Side-chain swaps in a nanobody against an ArsR family regulator

The target is an ArsR family transcriptional regulator from the DPANN group.

Target sequence: MNDELRIFLARSKLRIKVLQELDEKPQIASFLAKKIKKHREVVSRIFLDLQKRTLAICTNPKAPSFRHYKITDKGKITLKELRDLEF

Starting nanobody, numbered sequentially along the chain: QVQLVESGGGLVQAGGSLRLSCAASGRTDDIFVNGWFRQAPGKEREFVAAIKWLGDKTYYADSVKGRFTISRDNAKNTVYLQMNSLKPEDTAVYYCAAALTLLTTPAPSRFDYWGQGTQVTVSS

This is the structural model for those sequences.
């Protein structure tokens, strides 16, 4: 995990939570937002930020609504590295 | 802003036990790491124990491993330090601390908020 990813994630519990939820199953922003009691727009922004860093990917990018995101292999590795960060 | 308040210190005989509490208030969702440090007279503040929010992973100074246990109660926003088999060299002011990032180290300068401290005195 490079320093940019560390900084991106290490100060945001919400970004880590969203990535963890994607690790459990593919997610739609509106449904996940309701589950974690956040605004849909906040979760959508995080999905896009995760995708920009190749931690998540949209599986139906041309759909007009209900876009599904899933974690990538890089996303799974990044979560493991976050848990294993030395102190 | 985060506020931290320690309690539970006191006088105890060697071999005894104490449980310290650290109650957090304010923007507690911003805390990634809770820690305990201690400072004996004439010495530098030294790391004792820490617990990270992610995975509840715990860390201990070698001098306290096996005797001290750090834990967290998220519902109460409170961190505890259970101190067993206390020795006279454990005598110090104990401080709880909080870091706002996972990228911290066991150095005092890397923690962002501090309590005022609670005295622990272990007599022979």
């Amino acid at each position: 995990m490079n320093d940019e990813l560390r900084i991106f994630l290490a100060r945001s519990k919400l970004r880590i939570k969203v990535l963890q939820e994607l690790d459990e199953k593919p997610q739609i922003a509106s449904f996940l937002a309701k589950k974690i009691k956040k605004h849909r727009e906040v979760v959508s922004r995080i999905f896009l930020d995760l995708q920009k860093r190749t931690l998540a990917i949209c599986t139906n990018p041309k759909a007009p609504s209900f876009r599904h995101y899933k974690i990538t292999d890089k996303g799974k590795i990044t979560l493991k590295e976050l848990r294993d960060l030395e102190f | 802003q985060v506020q931290l308040v320690e309690s539970g210190g006191g006088l105890v005989q060697a071999g005894g036990s104490l449980r310290l509490s650290c109650a957090a208030s304010g923007r507690t969702d911003d805390i990634f790491v809770n820690g305990w440090f201690r400072q004996a007279p004439g010495k530098e503040r030294e790391f004792v124990a820490a617990i990270k929010w992610l995975g509840d992973k715990t860390y201990y100074a070698d001098s306290v491993k096996g005797r001290f246990t750090i834990s967290r109660d998220n519902a109460k926003n409170t961190v505890y330090l259970q101190m067993n088999s206390l020795k006279p060299e454990d005598t110090a002011v104990y401080y709880c601390a909080a870091a706002l990032t996972l990228l911290t180290t066991p150095a005092p300068s890397r923690f962002d908020y501090w309590g005022q401290g609670t005295q622990v005195t272990v007599s022979s």

All structures and outcomes here are computed predictions, and none has been tested experimentally.

The first round, P106W in the nanobody's CDR3, is predicted to weaken binding greatly. Pro106 lies against Phe87, the last residue of the target sequence, and with tryptophan the complex has no reliable placement. The bulky ring may not fit, or the loop may miss proline's rigidity.

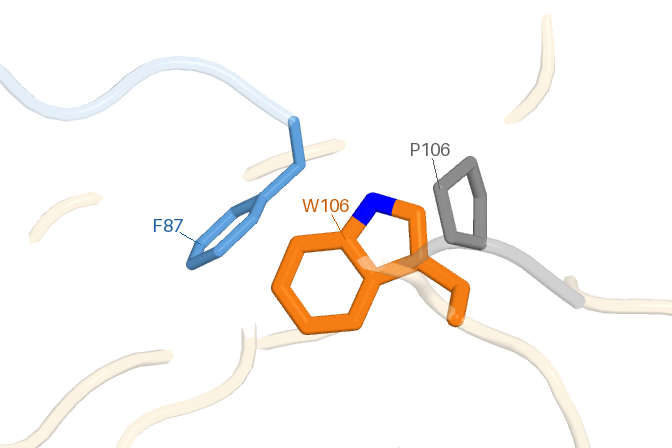
P106W beside target Phe87, with the old side chain gray, the new one orange and target residues blue. The close-ups each come from a single predicted structure, whose polar contacts are dashed; the discussion ignores those that don't recur across predictions.

D29A in CDR1 ranks lower. Alanine keeps the backbone hydrogen bond to the target's Lys13, but Leu103 in CDR3 loses touch with target Arg6, Ala10 and Leu85. Aspartate's negative charge may suit this basic region, though the local contacts do not explain the result.

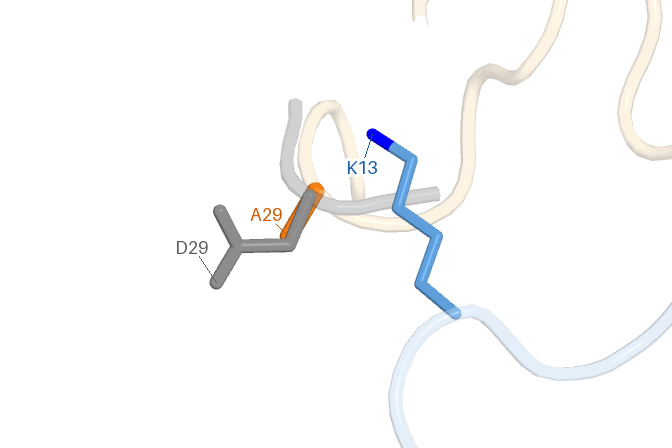
D29A next to target Lys13.

F32Y+F111Y comes out far behind in the prediction. In the running best, Phe32 of CDR1 covers the target from Ala10 to Lys13, and Phe111 of CDR3 meets target Phe87. With a hydroxyl added to each ring, no dependable complex emerges. Burying a polar group can be costly, but either swap could be responsible.

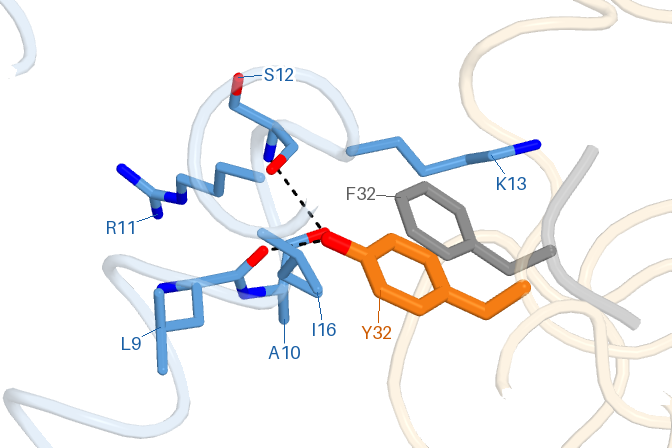
F32Y among target residues Leu9 to Lys13 and Ile16.

D29L+I31T+L102I is expected to hurt badly. Asp29 and Ile31 in CDR1 make backbone hydrogen bonds to the target's Lys13, while Leu102 in CDR3 rests on target Ala10 and pairs with it backbone to backbone. The variant's position is uncertain. Isoleucine branches close to the main chain and might disturb that pairing, although the swaps cannot be separated.

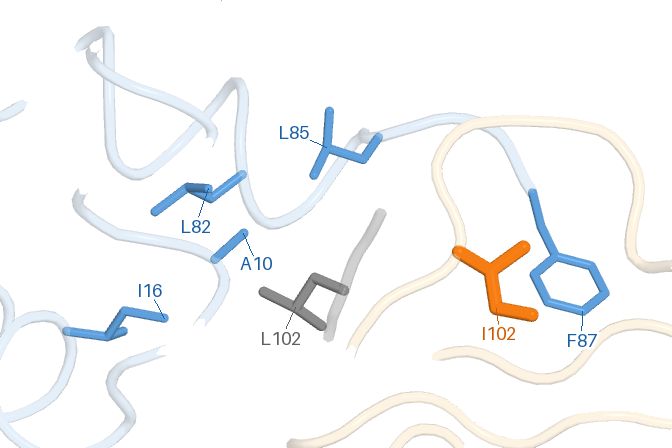
L102I, laid onto the earlier design's pose, near target Ala10, Ile16, Leu82, Leu85 and Phe87.

K52A in CDR2 is predicted to weaken binding. Lys52 donates a hydrogen bond to the backbone of the target's Leu85 and lies along Phe87. Alanine holds no lasting contact, and the nanobody's Phe47 and Phe111 also leave Phe87. A long donor here probably helps hold the target's tail in place.

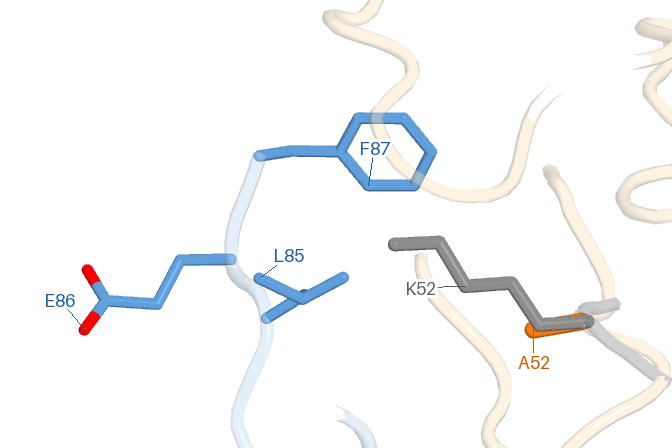
K52A beside target Leu85, Glu86 and Phe87.

T104A+P106R, both in CDR3, comes out ahead in the prediction. Thr104 and Pro106 both touch the target's Phe87 beforehand. Ala104 only grazes it, whereas Arg106 keeps the contact and adds a hydrogen bond to its backbone, and the nanobody's Val33 joins in. That bond is a plausible source of the gain, though neither swap is tested alone. Both carry forward in the running best.

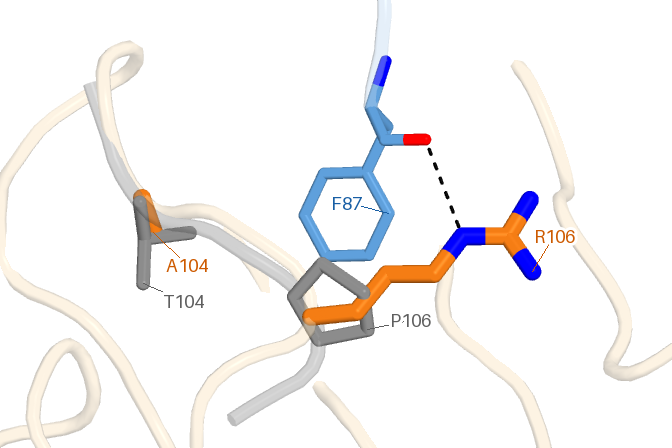
P106R and T104A around target Phe87.

F32H+K52R+A104T is predicted to strengthen binding. His32 gives up phenylalanine's broad contact and only brushes the target's Lys13 and Ile16. Arg52, with more hydrogen bond donors than lysine, bonds to the backbones of target Leu85 and Glu86 while lying against Leu85 and Phe87. The restored Thr104 now meets Leu85, and the nanobody's Trp53 extends to target Lys17 and Gln20. A better grip on the tail may outweigh the loss at position 32, but credit belongs to the set, which is kept.

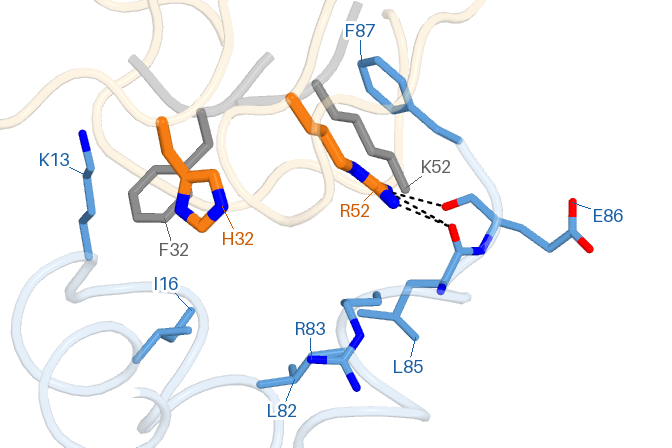
K52R and F32H with target Lys13, Ile16, Leu82, Arg83 and Leu85 to Phe87.

T104M ranks far lower. Thr104 sits against the target's Leu85, and with methionine the nanobody finds no convincing position. Since alanine and threonine both appear in favored designs, the longer side chain probably lacks room.

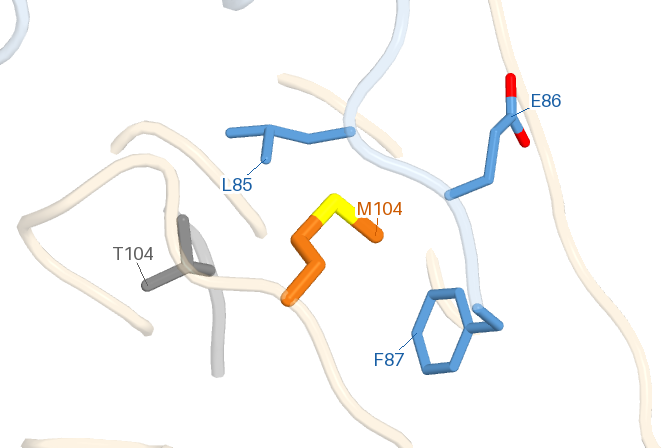
T104M beside target Leu85, Glu86 and Phe87.

D29E+L54F is predicted to be very harmful. Glu29 preserves the backbone bond to the target's Lys13. In CDR2, Phe54 keeps leucine's contacts with target Ile16, Leu82 and Arg83 and adds Gln20 and Leu79, yet the nanobody's Trp53 loses Gln20 and its Thr101 loses target Arg11. The ring may displace its neighbors, though the contacts do not clearly explain so large a drop.

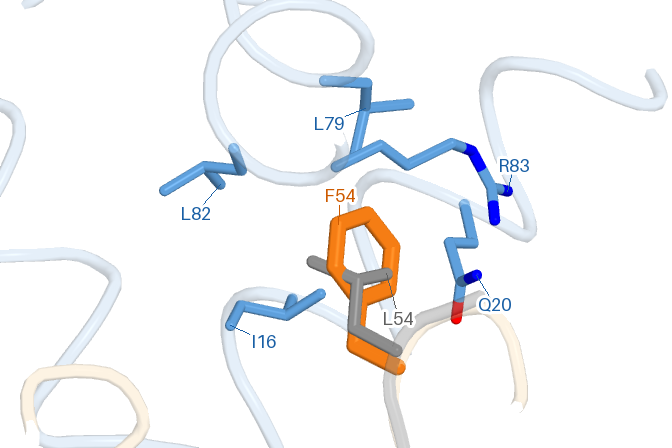
L54F among target Ile16, Gln20, Leu79, Leu82 and Arg83.

I31L+L102N+R106K falls far behind in the prediction, with no trustworthy arrangement of the complex. The swaps alter Ile31, bonded through its backbone to the target's Lys13; Leu102, nestled among target Ala10, Leu82 and Leu85; and Arg106, bonded to target Phe87. Polar asparagine seems ill suited to that hydrophobic patch, and lysine may not reproduce arginine's bond, but no single cause is established.

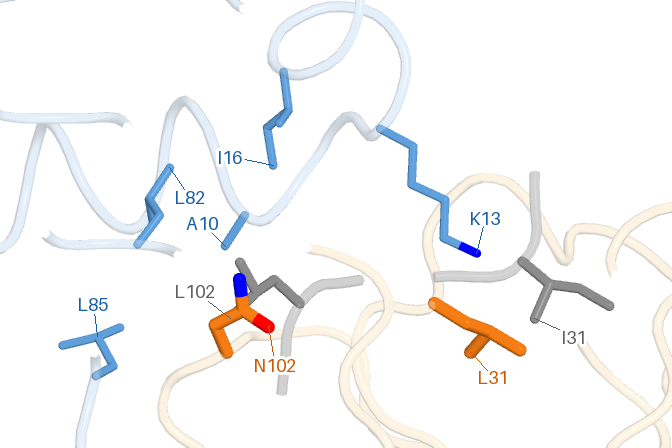
L102N and I31L near target Ala10, Lys13, Ile16, Leu82 and Leu85.

T101E in CDR3 is expected to help. Like threonine, glutamate lies against the target's Arg11, without a salt bridge. One appears elsewhere, between the nanobody's Asp29 and target Lys38, while Leu102 loses target Leu85. Added negative charge plausibly complements this basic surface. Glu101 joins the running best.

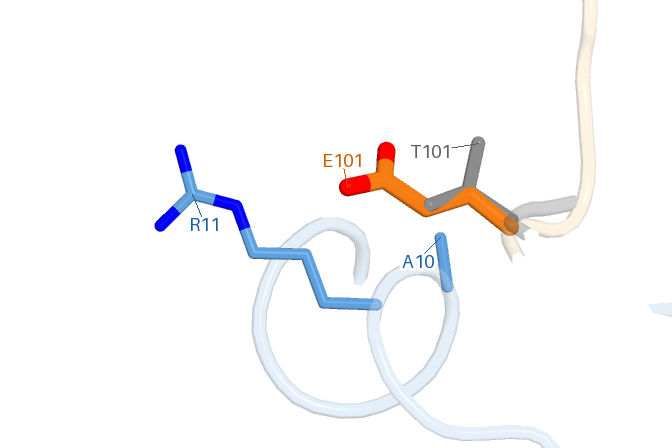
T101E beside target Ala10 and Arg11.

Y59M in CDR2 is predicted to weaken binding sharply. Tyr59 rests against the target's Phe87, and the methionine variant has no well-defined binding position. A flexible chain is probably a poor substitute for a flat aromatic wall.

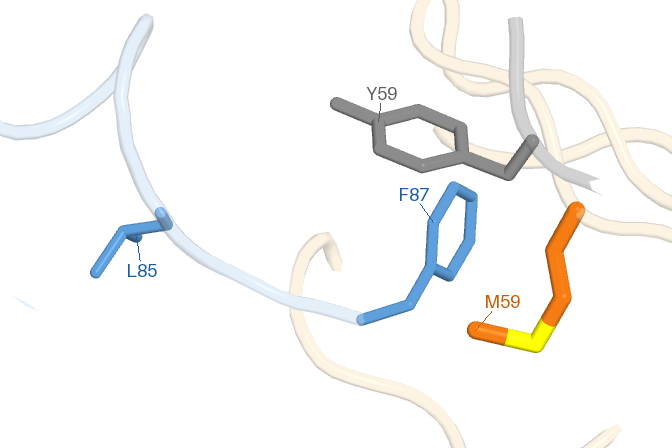
Y59M next to target Leu85 and Phe87.

A50L+E101D+F111W ranks much lower. Leu50 in CDR2 touches the target's Phe87 as alanine does, and Asp101 turns the contact with target Arg11 into a salt bridge. Trp111 loses even phenylalanine's faint touch on Phe87, and the nanobody's Val33 and Arg52 also come off that residue. Extra bulk may distort the pocket around it; whatever the cause, the new salt bridge does not compensate.

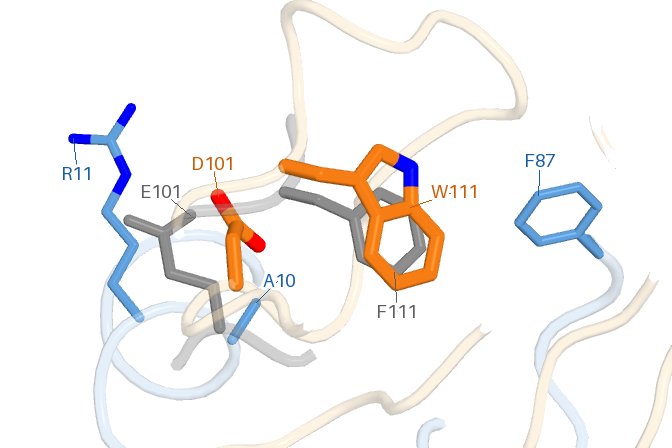
E101D and F111W with target Ala10, Arg11 and Phe87.

D30T in CDR1 is predicted to be harmless, ranking about level. Both side chains only skim the target's Lys13, which suggests that this position contributes little. The running best keeps Asp30.

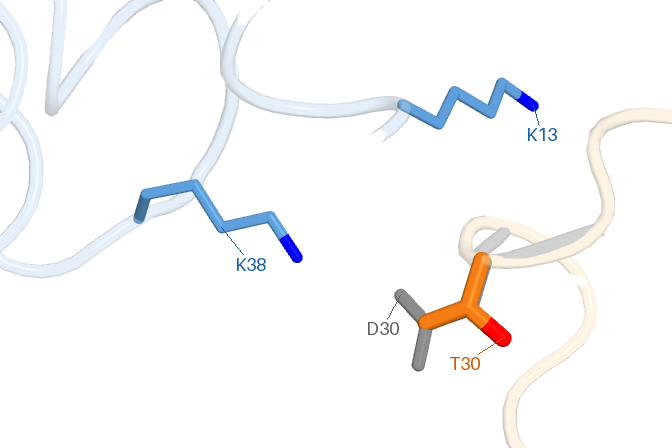
D30T near target Lys13 and Lys38.

R52S is expected to hurt severely. Arg52 bonds to the backbones of the target's Leu85 and Glu86, and with serine the complex cannot be placed with confidence. Serine can donate a hydrogen bond but is presumably too short to reach.

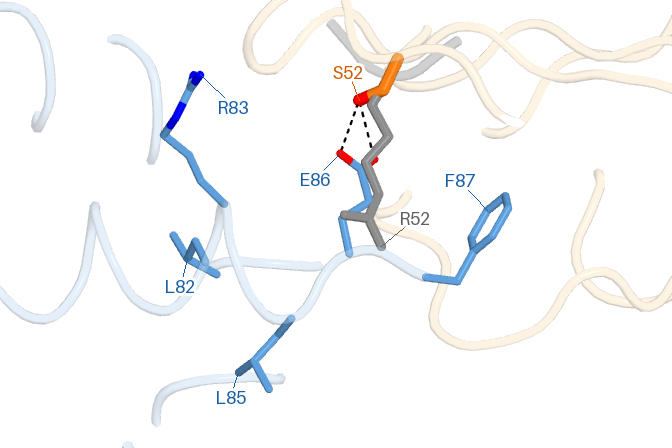
R52S with target Leu82, Arg83 and Leu85 to Phe87.

R52A likewise comes out far behind in the prediction. Alanine keeps none of arginine's hold on the target's tail. The nanobody's Lys57 also loses its hydrogen bond to the backbone of target Arg83 and its salt bridge to Asp84, and Asp29 parts from target Lys38. As with the earlier lysine swap, shortening this side chain seems to loosen the wider interface.

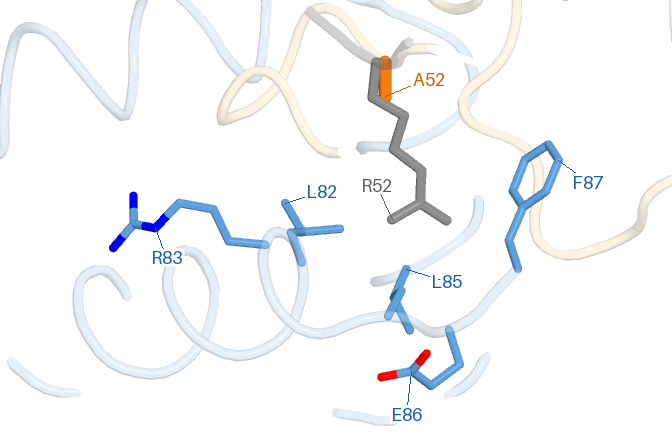
R52A with target Leu82, Arg83 and Leu85 to Phe87.

R106F is predicted to weaken binding greatly. Phenylalanine still touches the target's Phe87 but cannot make arginine's hydrogen bond, and the nanobody's Val33 and Phe47 lose that residue. Salt bridges from Lys57 to target Glu86 and Glu101 to target Arg11 do not make up for it. With tryptophan also faring poorly, this position appears to disfavor aromatic bulk.

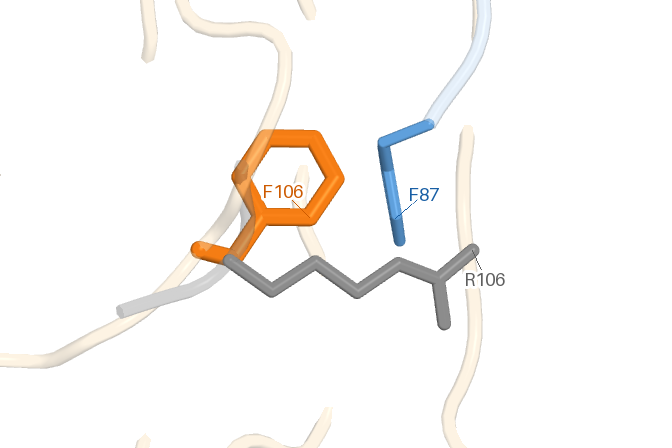
R106F beside target Phe87.

The best design overall carries F32H+K52R+T101E+P106R, with position 104 back at threonine. It ranks far above the start, and its interface is predicted with confidence.

Final sequence: QVQLVESGGGLVQAGGSLRLSCAASGRTDDIHVNGWFRQAPGKEREFVAAIRWLGDKTYYADSVKGRFTISRDNAKNTVYLQMNSLKPEDTAVYYCAAALELLTTRAPSRFDYWGQGTQVTVSS

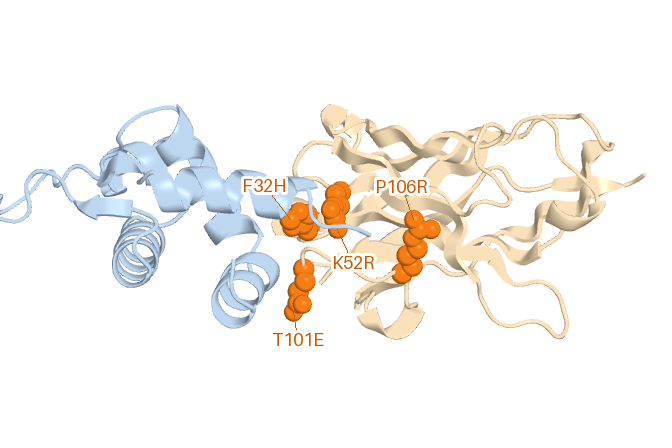
The whole final complex, with the target pale blue, the nanobody pale orange and side chains that differ from the start as orange spheres.

The predictions favor a binder that encloses the target's Phe87 and hydrogen bonds to the backbone of its tail. The nanobody's Val33, framework Phe47, Ala50, Tyr59 and Leu103 surround that residue, with the aromatic ring preferred over methionine at 59. Long, positively charged donors suit positions 52 and 106: Arg52 reaches target Leu85 and Glu86, and Arg106 reaches Phe87. Lys57 adds links to target Arg83 and Asp84, and position 104 does best kept small.

On the target's helices, the favored design sets Trp53, Leu54 and Leu102 against a surface that includes Ala10, Ile16 and Leu82, with backbone bonds from Leu102 to Ala10 and from Asp29 and Ile31 to Lys13. Acidic side chains, Asp29 and Glu101, suit the target's Lys38 and Arg11. The predictions argue against shortening position 52, placing aromatics at 106, lengthening 104 or removing the ring at 59. Extra bulk at 50, 54 and 111 and a polar residue at 102 are also suspect, though seen only in combinations, and added contacts or salt bridges alone do not signal a better design.